Q: How does a small protein cover exposed aromatic rings while also satisfying the charged groups beside them? That is the problem at this site on a bacterial DUF2442 domain-containing protein.

The target is: MFHKVKTVRPLAEYTLLVDFMTGERKHYYILPLLSRFDTFRTLTQIKGLFEQVKVGAGGYGVSRNDEVDLSCSELYENGVSI

The starting minibinder, of 77 residues, is: MRLTPEELHVGRRKDGLYDLALIFRDDDGKQHDLELTLTRRSAARFVRAVRRELPGAIIRIPPPASELANAEYEPLN

Here is the predicted structure of the unmutated complex.
């Protein structure tokens, strides 16, 4: 089951506000990822990159470029419901 | 109707299965999606087949799904 993303908004402290097509809303925290996956370090190293996040085609994830992606499954399963 | 494959999205689930979406575009620009839930082995085989047979399609396998043997980064030689 795909939990497709409807919208994504960057918040303070590298937190994403994710609205899913079902109406569910979650906070997703980027900082814990930095210790597990080096590919996310650029989000904190490049000014403005985090704020440029967008919903990918079909809502299957969010991304800024081809190298910095989060799947909708990741956002849903590891996000914190609000 | 002709469908042009554009993107493959792969996400790993907590239960160890993989959600895959292959996105197609028709001649009018309308999006059509093929959605699959596969085991790790089947997902790896599917990704490899898409990479081989649909070289123009963008493949998005963000962590942790990138564990599928790092198929995107394996050298051909």
């Amino acid at each position: 089951m795909f939990h497709k993303v409807k919208t994504v908004r960057p918040l303070a402290e590298y937190t994403l506000l994710v609205d899913f097509m079902t109406g569910e809303r979650k906070h997703y925290y980027i900082l814990p990822l930095l210790s597990r996956f080096d590919t996310f370090r650029t989000l904190t190293q490049i000014k403005g990159l985090f704020e440029q996040v967008k919903v990918g085609a079909g809502g299957y994830g969010v991304s800024r470029n081809d190298e910095v992606d989060l799947s909708c499954s990741e956002l849903y399963e590891n996000g914190v419901s609000i | 109707m002709r469908l042009t494959p554009e993107e493959l999205h792969v996400g790993r689930r907590k239960d160890g299965l993989y959600d895959l979406a292959l996105i197609f575009r028709d001649d009018d620009g309308k999006q059509h999606d093929l959605e699959l839930t596969l085991t790790r082995r089947s997902a790896a085989r599917f990704v490899r087949a898409v990479r081989r047979e649909l070289p123009g399609a963008i493949i998005r396998i963000p962590p942790p799904a990138s564990e599928l043997a790092n198929a995107e980064y394996e050298p051909l030689n």

A: The binder lays its strands across target F2 and Y60, while its loops reach target E77, F37 and F40. The structures, and whether a replacement helps, harms or preserves binding, are computed rather than measured.

Q: Binder D19, on strand 2, rests against target F2. Does D19G improve predicted binding?

A: Yes, and this mutant becomes the current lead. Glycine hardly reaches target F2, and binder A21 loses contact with that ring too. Removing a carboxylate from beside a hydrophobic ring may be worth the lost packing.

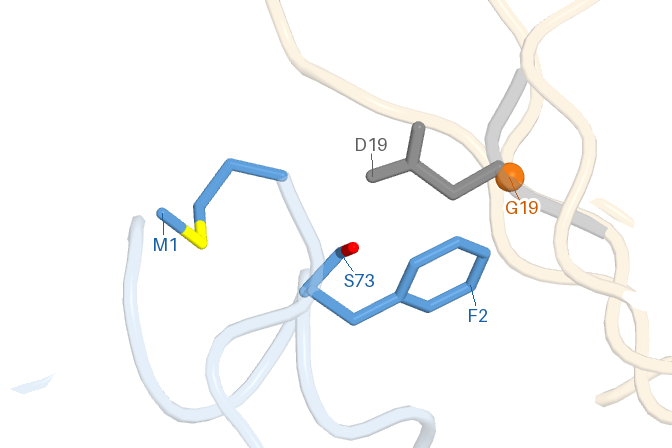
D19G is shown near target M1, F2 and S73, with the old side chain gray, the new residue orange and target residues blue. In every panel, a dashed line is a polar contact in that particular model; a bond that most other predictions lack is treated as absent in the text.

Q: Binder E35, on strand 3, lies against target F2 and Y60, hydrogen-bonds to Y60 and forms a salt bridge with target K4. Does E35I tend to improve or spoil binding?

A: It is predicted to spoil it badly. No reliable bound arrangement emerges, plausibly because isoleucine can make neither polar interaction.

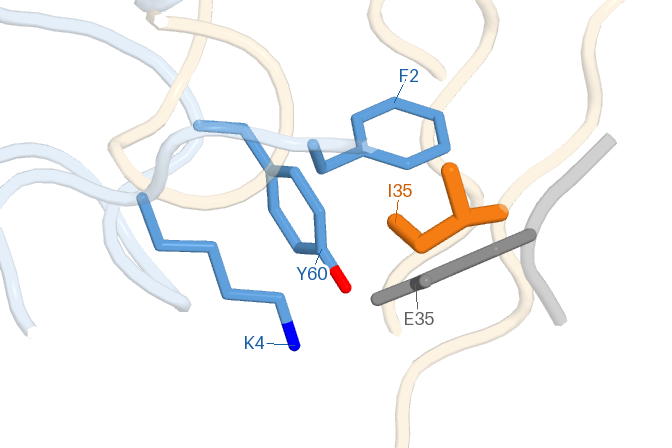
E35I is overlaid on the lead's pose beside target F2, K4 and Y60.

Q: Binder R13, on strand 1, only grazes target M1, S73 and E77. Is R13F deleterious?

A: Yes, predicted binding falls. Phenylalanine settles against target M1 and F2, and binder A21 regains F2, but binder K14 loses its backbone hydrogen bond to target E77. That bond may matter more than the added packing.

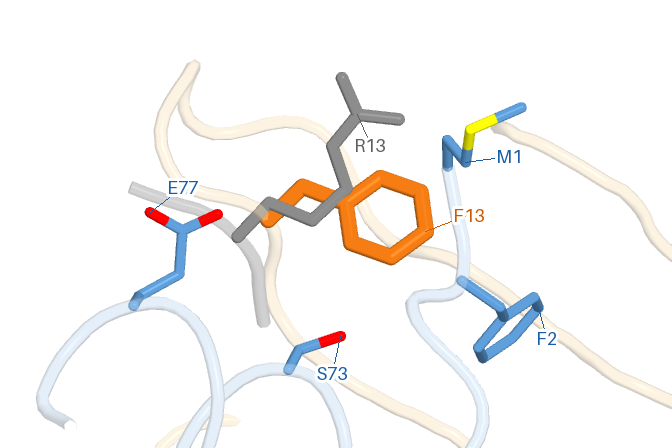
R13F is shown with target M1, F2, S73 and E77.

Q: At that same lightly engaged position, does R13E bind more tightly than the current lead?

A: No, modelled binding is weaker. Glutamate hydrogen-bonds to the backbone of target M1, and binder A21 again meets target F2, but the same K14 bond disappears. Arginine may help position the adjoining binder loop.

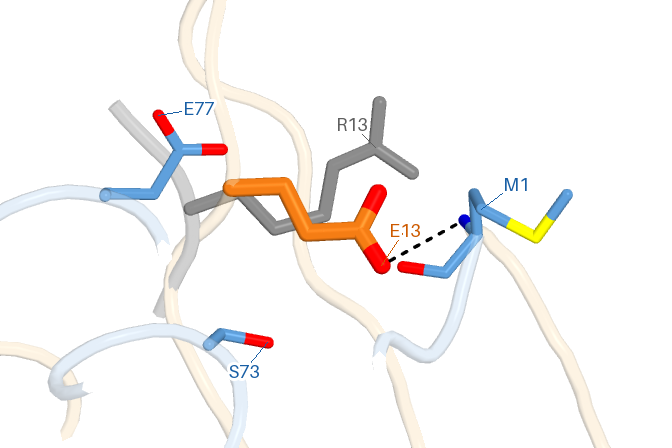
R13E is shown with target M1, S73 and E77.

Q: How would you categorise E35D, which shortens the side chain contacting target F2, K4 and Y60?

A: As strongly affinity-reducing in the prediction, with no dependable placement on the target. Aspartate keeps the charge, so glutamate's reach probably matters.

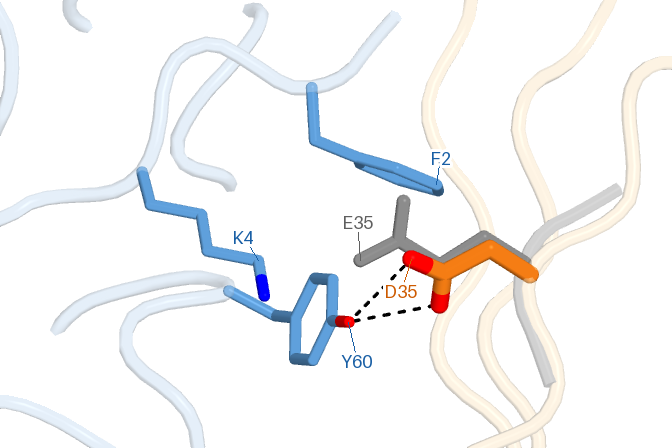
E35D is shown with target F2, K4 and Y60.

Q: Binder P62, in a loop, sits against target D69, L70 and S71. How is binding affected by P62L?

A: Very negatively, by prediction, and the binding mode becomes uncertain. Proline's ring restricts the backbone and may hold a loop shape that leucine cannot.

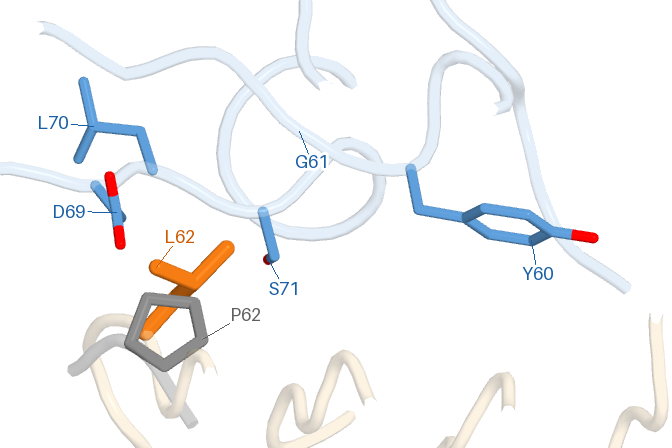
P62L is shown with target Y60, G61, D69, L70 and S71.

Q: In the current lead, binder P64 just brushes target F37 and E74. Does P64V improve binding?

A: Yes, it is predicted to, and it joins D19G in the lead. Valine packs against target F37, although binder P62 leaves target L70 and S71, and binder R60 loses a salt bridge to target D69. A branched hydrocarbon on a freer backbone may fit the ring better.

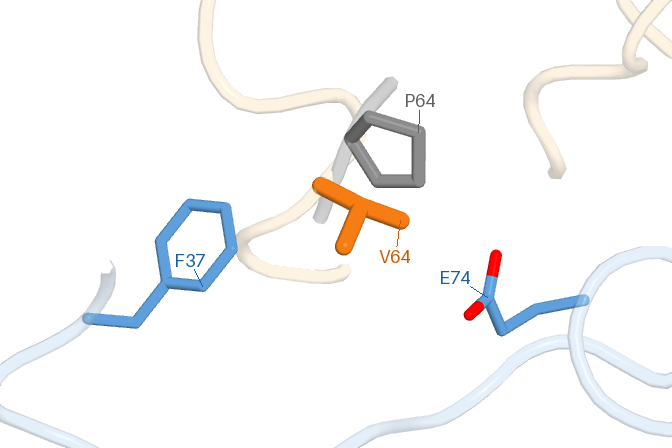
P64V is shown with target F37 and E74.

Q: Binder A21, on strand 2, touches target Y60, and binder P62 now touches target D69. Does A21L+P62E tend to improve or spoil binding?

A: It is expected to spoil it severely, leaving no trustworthy pose. Leucine might crowd Y60, or glutamate might repel D69, but their effects cannot be separated.

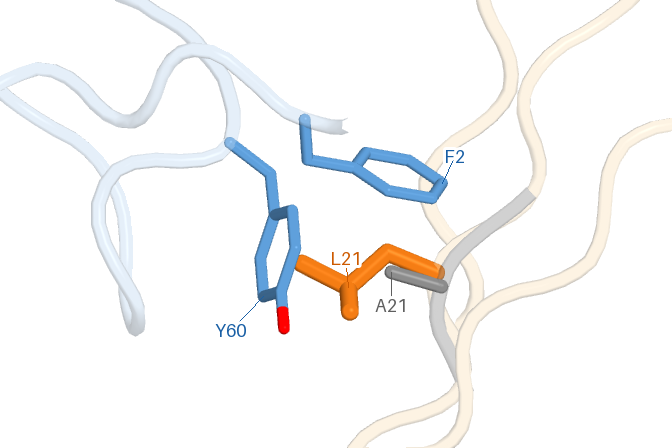
A21L is overlaid on the lead's pose beside target F2 and Y60.

Q: Is R13T deleterious, given the arginine's slight contact with target M1, S73 and E77?

A: Yes, severely so in the prediction, which yields no convincing complex. Aromatic, acidic and small polar replacements all fare worse, suggesting that arginine does more than its sparse contacts reveal.

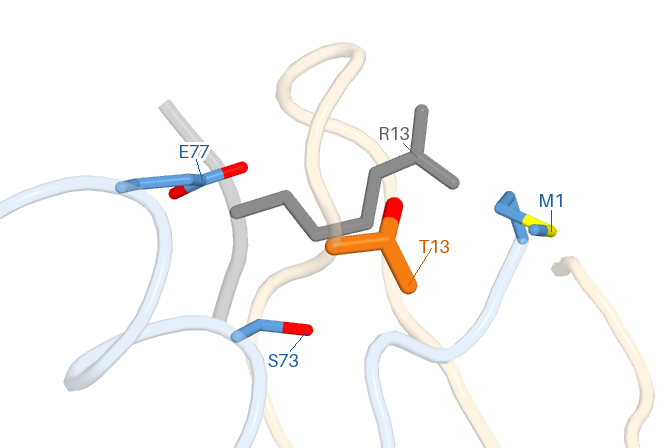
R13T is overlaid on the lead's pose beside target M1, S73 and E77.

Q: Binder H9, on strand 1, leans on target Y60, while binder Q31, on strand 3, skims target A57 and G58. Does H9Y+Q31L bind more tightly than the current lead?

A: No, computed binding is essentially unchanged, so the lead stays. Tyrosine contacts target G56, Y60 and V68 and hydrogen-bonds to the backbone of A57, which leucine only grazes. Binder R60 trades its salt bridge with target D66 for a bond to that residue's backbone. Binder R60 and P62 both gain target V68, while P62 leaves target D69. Gains and losses may cancel.

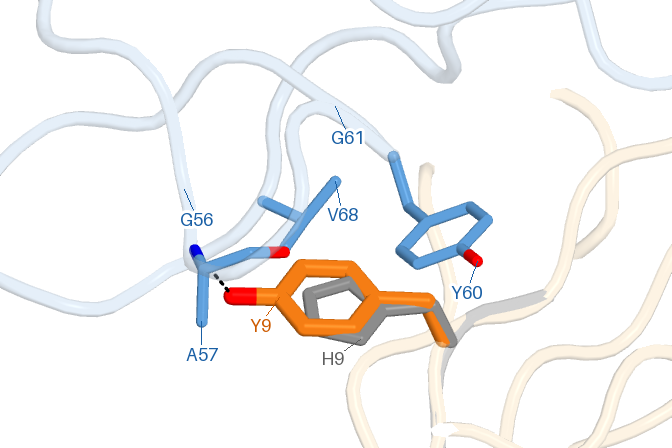
H9Y is shown with target G56, A57, Y60, G61 and V68.

Q: Binder H9 and E35 share target Y60, and E35 also engages target F2 and K4. How would you categorise H9R+E35R?

A: As sharply reducing predicted affinity, with no settled pose. Putting a positive charge beside target K4 is a plausible cause, though H9R may contribute.

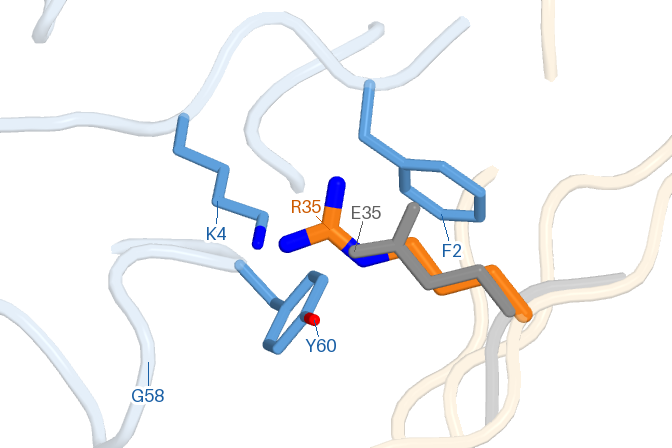
E35R is overlaid on the lead's pose beside target F2, K4, G58 and Y60.

Q: Binder K14, in a loop, lies against target E77, makes hydrogen bonds with it involving both backbones, and bonds to target N78. How is binding affected by K14N?

A: Predicted binding drops steeply, and the binder cannot be placed reliably. Asparagine is shorter and uncharged, so it may fail to sustain this network around an acidic residue.

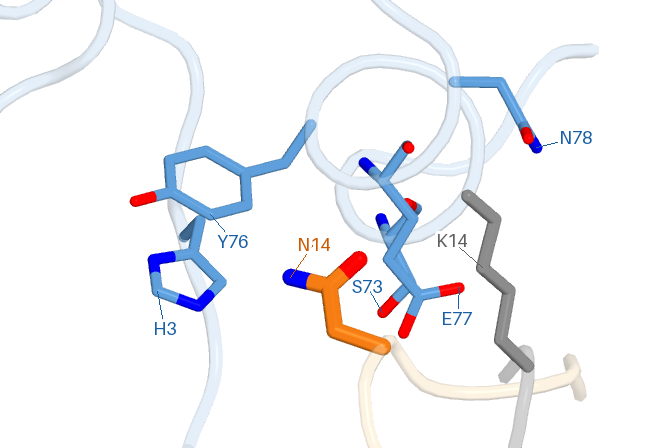
K14N is overlaid on the lead's pose beside target H3, S73, Y76, E77 and N78.

Q: Binder Q31 skims target A57 and G58, while binder E35 meets target F2, K4 and Y60. Does Q31A+E35F improve binding?

A: No, it makes modelled binding far worse, without a credible docked structure. Losing the carboxylate would fit the other E35 mutants, although Q31A is not assessed alone.

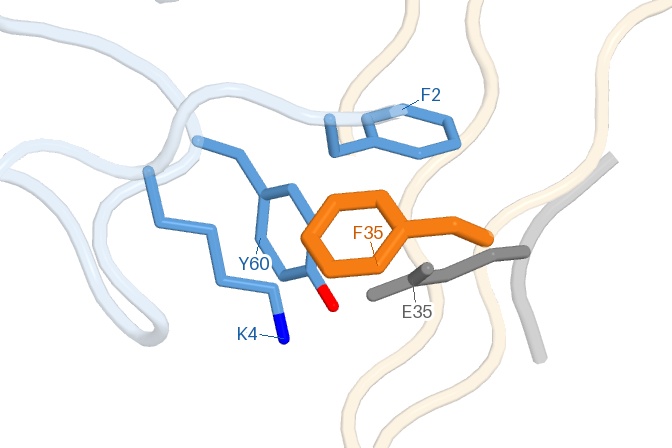
E35F is overlaid on the lead's pose beside target F2, K4 and Y60.

Q: Binder V10, on strand 1, scarcely meets target S71, and binder L36, on strand 3, scarcely meets target F2. Does V10A+L36F tend to improve or spoil binding?

A: It is predicted to spoil it greatly. Both contacts stay marginal, and binder P62 loses target D69. That hardly explains so large a drop; the binder's own packing may be disturbed.

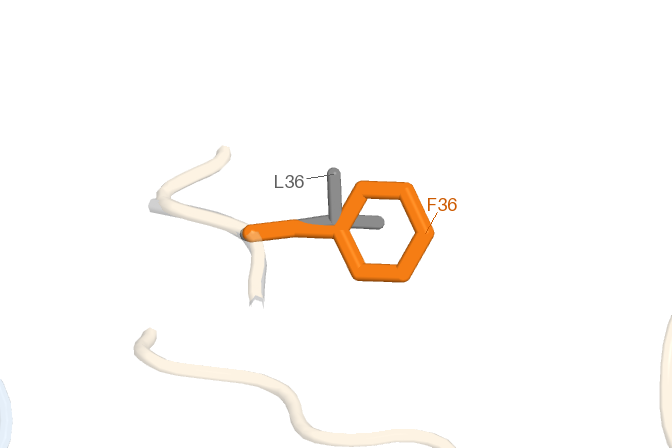
L36F is shown with no target residue close enough to draw.

Q: Binder K14 holds target E77 and N78, whereas binder loop residue L54 has no lasting target contact. Is K14R+L54F deleterious?

A: No, it is computed to be neutral, and it is not kept. Arginine preserves lysine's contacts, and phenylalanine finds no steady partner. A long, positive side chain seems to suffice at position 14.

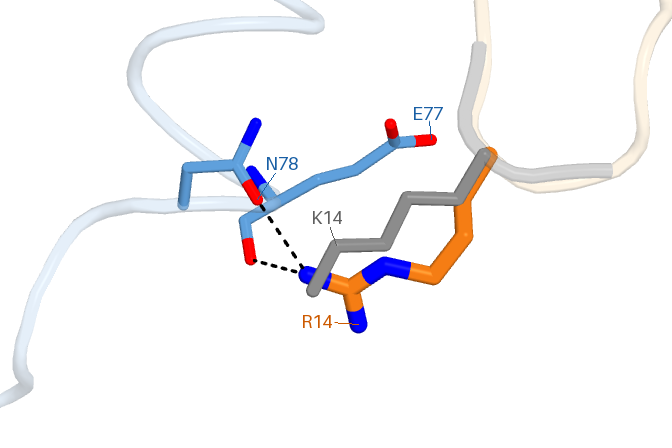
K14R is shown with target E77 and N78.

Q: Binder loop residue D15 has no stable target contact, and binder Q31 only skims target A57 and G58. Does D15S+Q31R bind more tightly than the current lead?

A: Yes, tighter binding is predicted, and both replacements are carried forward. Serine stays unengaged and arginine just brushes target G58, but binder R13 gains a hydrogen bond to the backbone of target M1. A more positive binder may suit the site's acidic residues, though neither replacement can take sole credit.

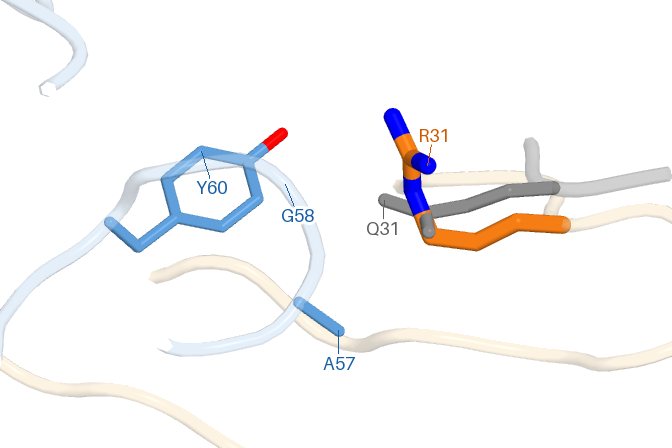
Q31R is shown with target A57, G58 and Y60.

Q: How would you categorise R31L, which replaces that arginine near target G58?

A: As affinity-reducing in the prediction. Leucine grazes target A57, and binder D33 gains a salt bridge to target K4, which does not explain the decline. Arginine is favored over leucine here, perhaps for its charge, but that does not establish an advantage over glutamine.

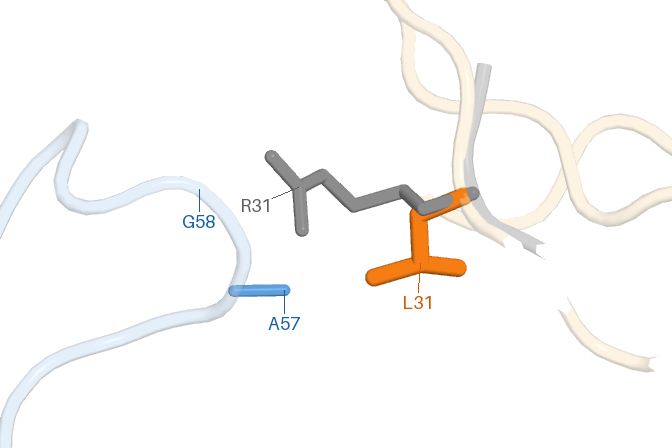
R31L is shown with target A57 and G58.

Q: Binder V64 rests on target F37. How is binding affected by V64P?

A: Negatively, according to the prediction. Proline makes only glancing contact with target F37 and E74, while binder A21 regains target F2 and binder P62 regains target L70 and S71. Packing against F37 appears to be worth more than those recovered contacts.

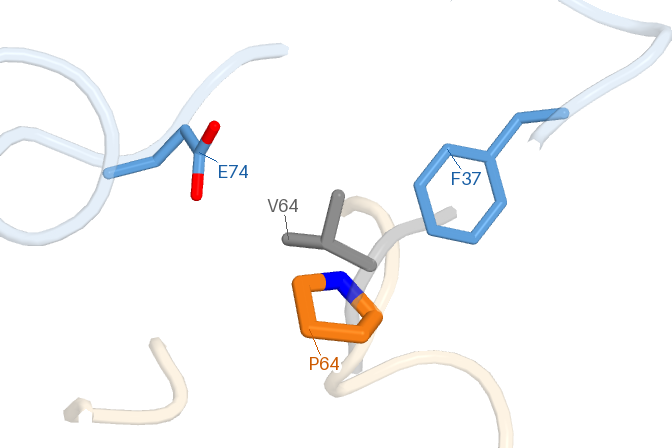
V64P is shown with target F37 and E74.

Q: Which design comes out best overall?

A: The one carrying D15S+D19G+Q31R+P64V, which has a confidently modelled interface and is predicted to bind far better than the start.

Its sequence is: MRLTPEELHVGRRKSGLYGLALIFRDDDGKRHDLELTLTRRSAARFVRAVRRELPGAIIRIPPVASELANAEYEPLN

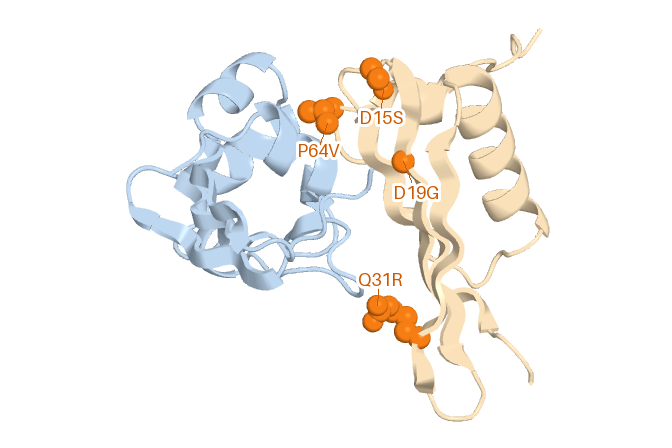
The whole final complex is shown with the target pale blue, the binder pale orange and side chains that differ from the start as orange spheres.

Q: What does this target want from a binder?

A: The predictions favor surrounding target Y60 with binder H9, a small A21, a hydrophobic I23 and the hydrogen-bonding acids D33 and E35. Glutamate at 35 also reaches target F2 and K4. Nearby, they favor arginine at binder position 13, bonded to target M1, and a long, positive residue at 14 against target E77.

In the binder's later segment, R60 pairs with target D66, P62 meets target D69, P63 covers target F37 and F40, and valine at 64 adds packing on F37. Glycine is preferred to aspartate at binder position 19, and S15 and R31 are favored together.

The predictions argue against shortening E35 or removing its negative charge, replacing R13 or P62, putting asparagine at 14, or combining V10A with L36F. Extra contacts alone do not reliably improve modelled binding, especially when an existing hydrogen bond is lost in exchange.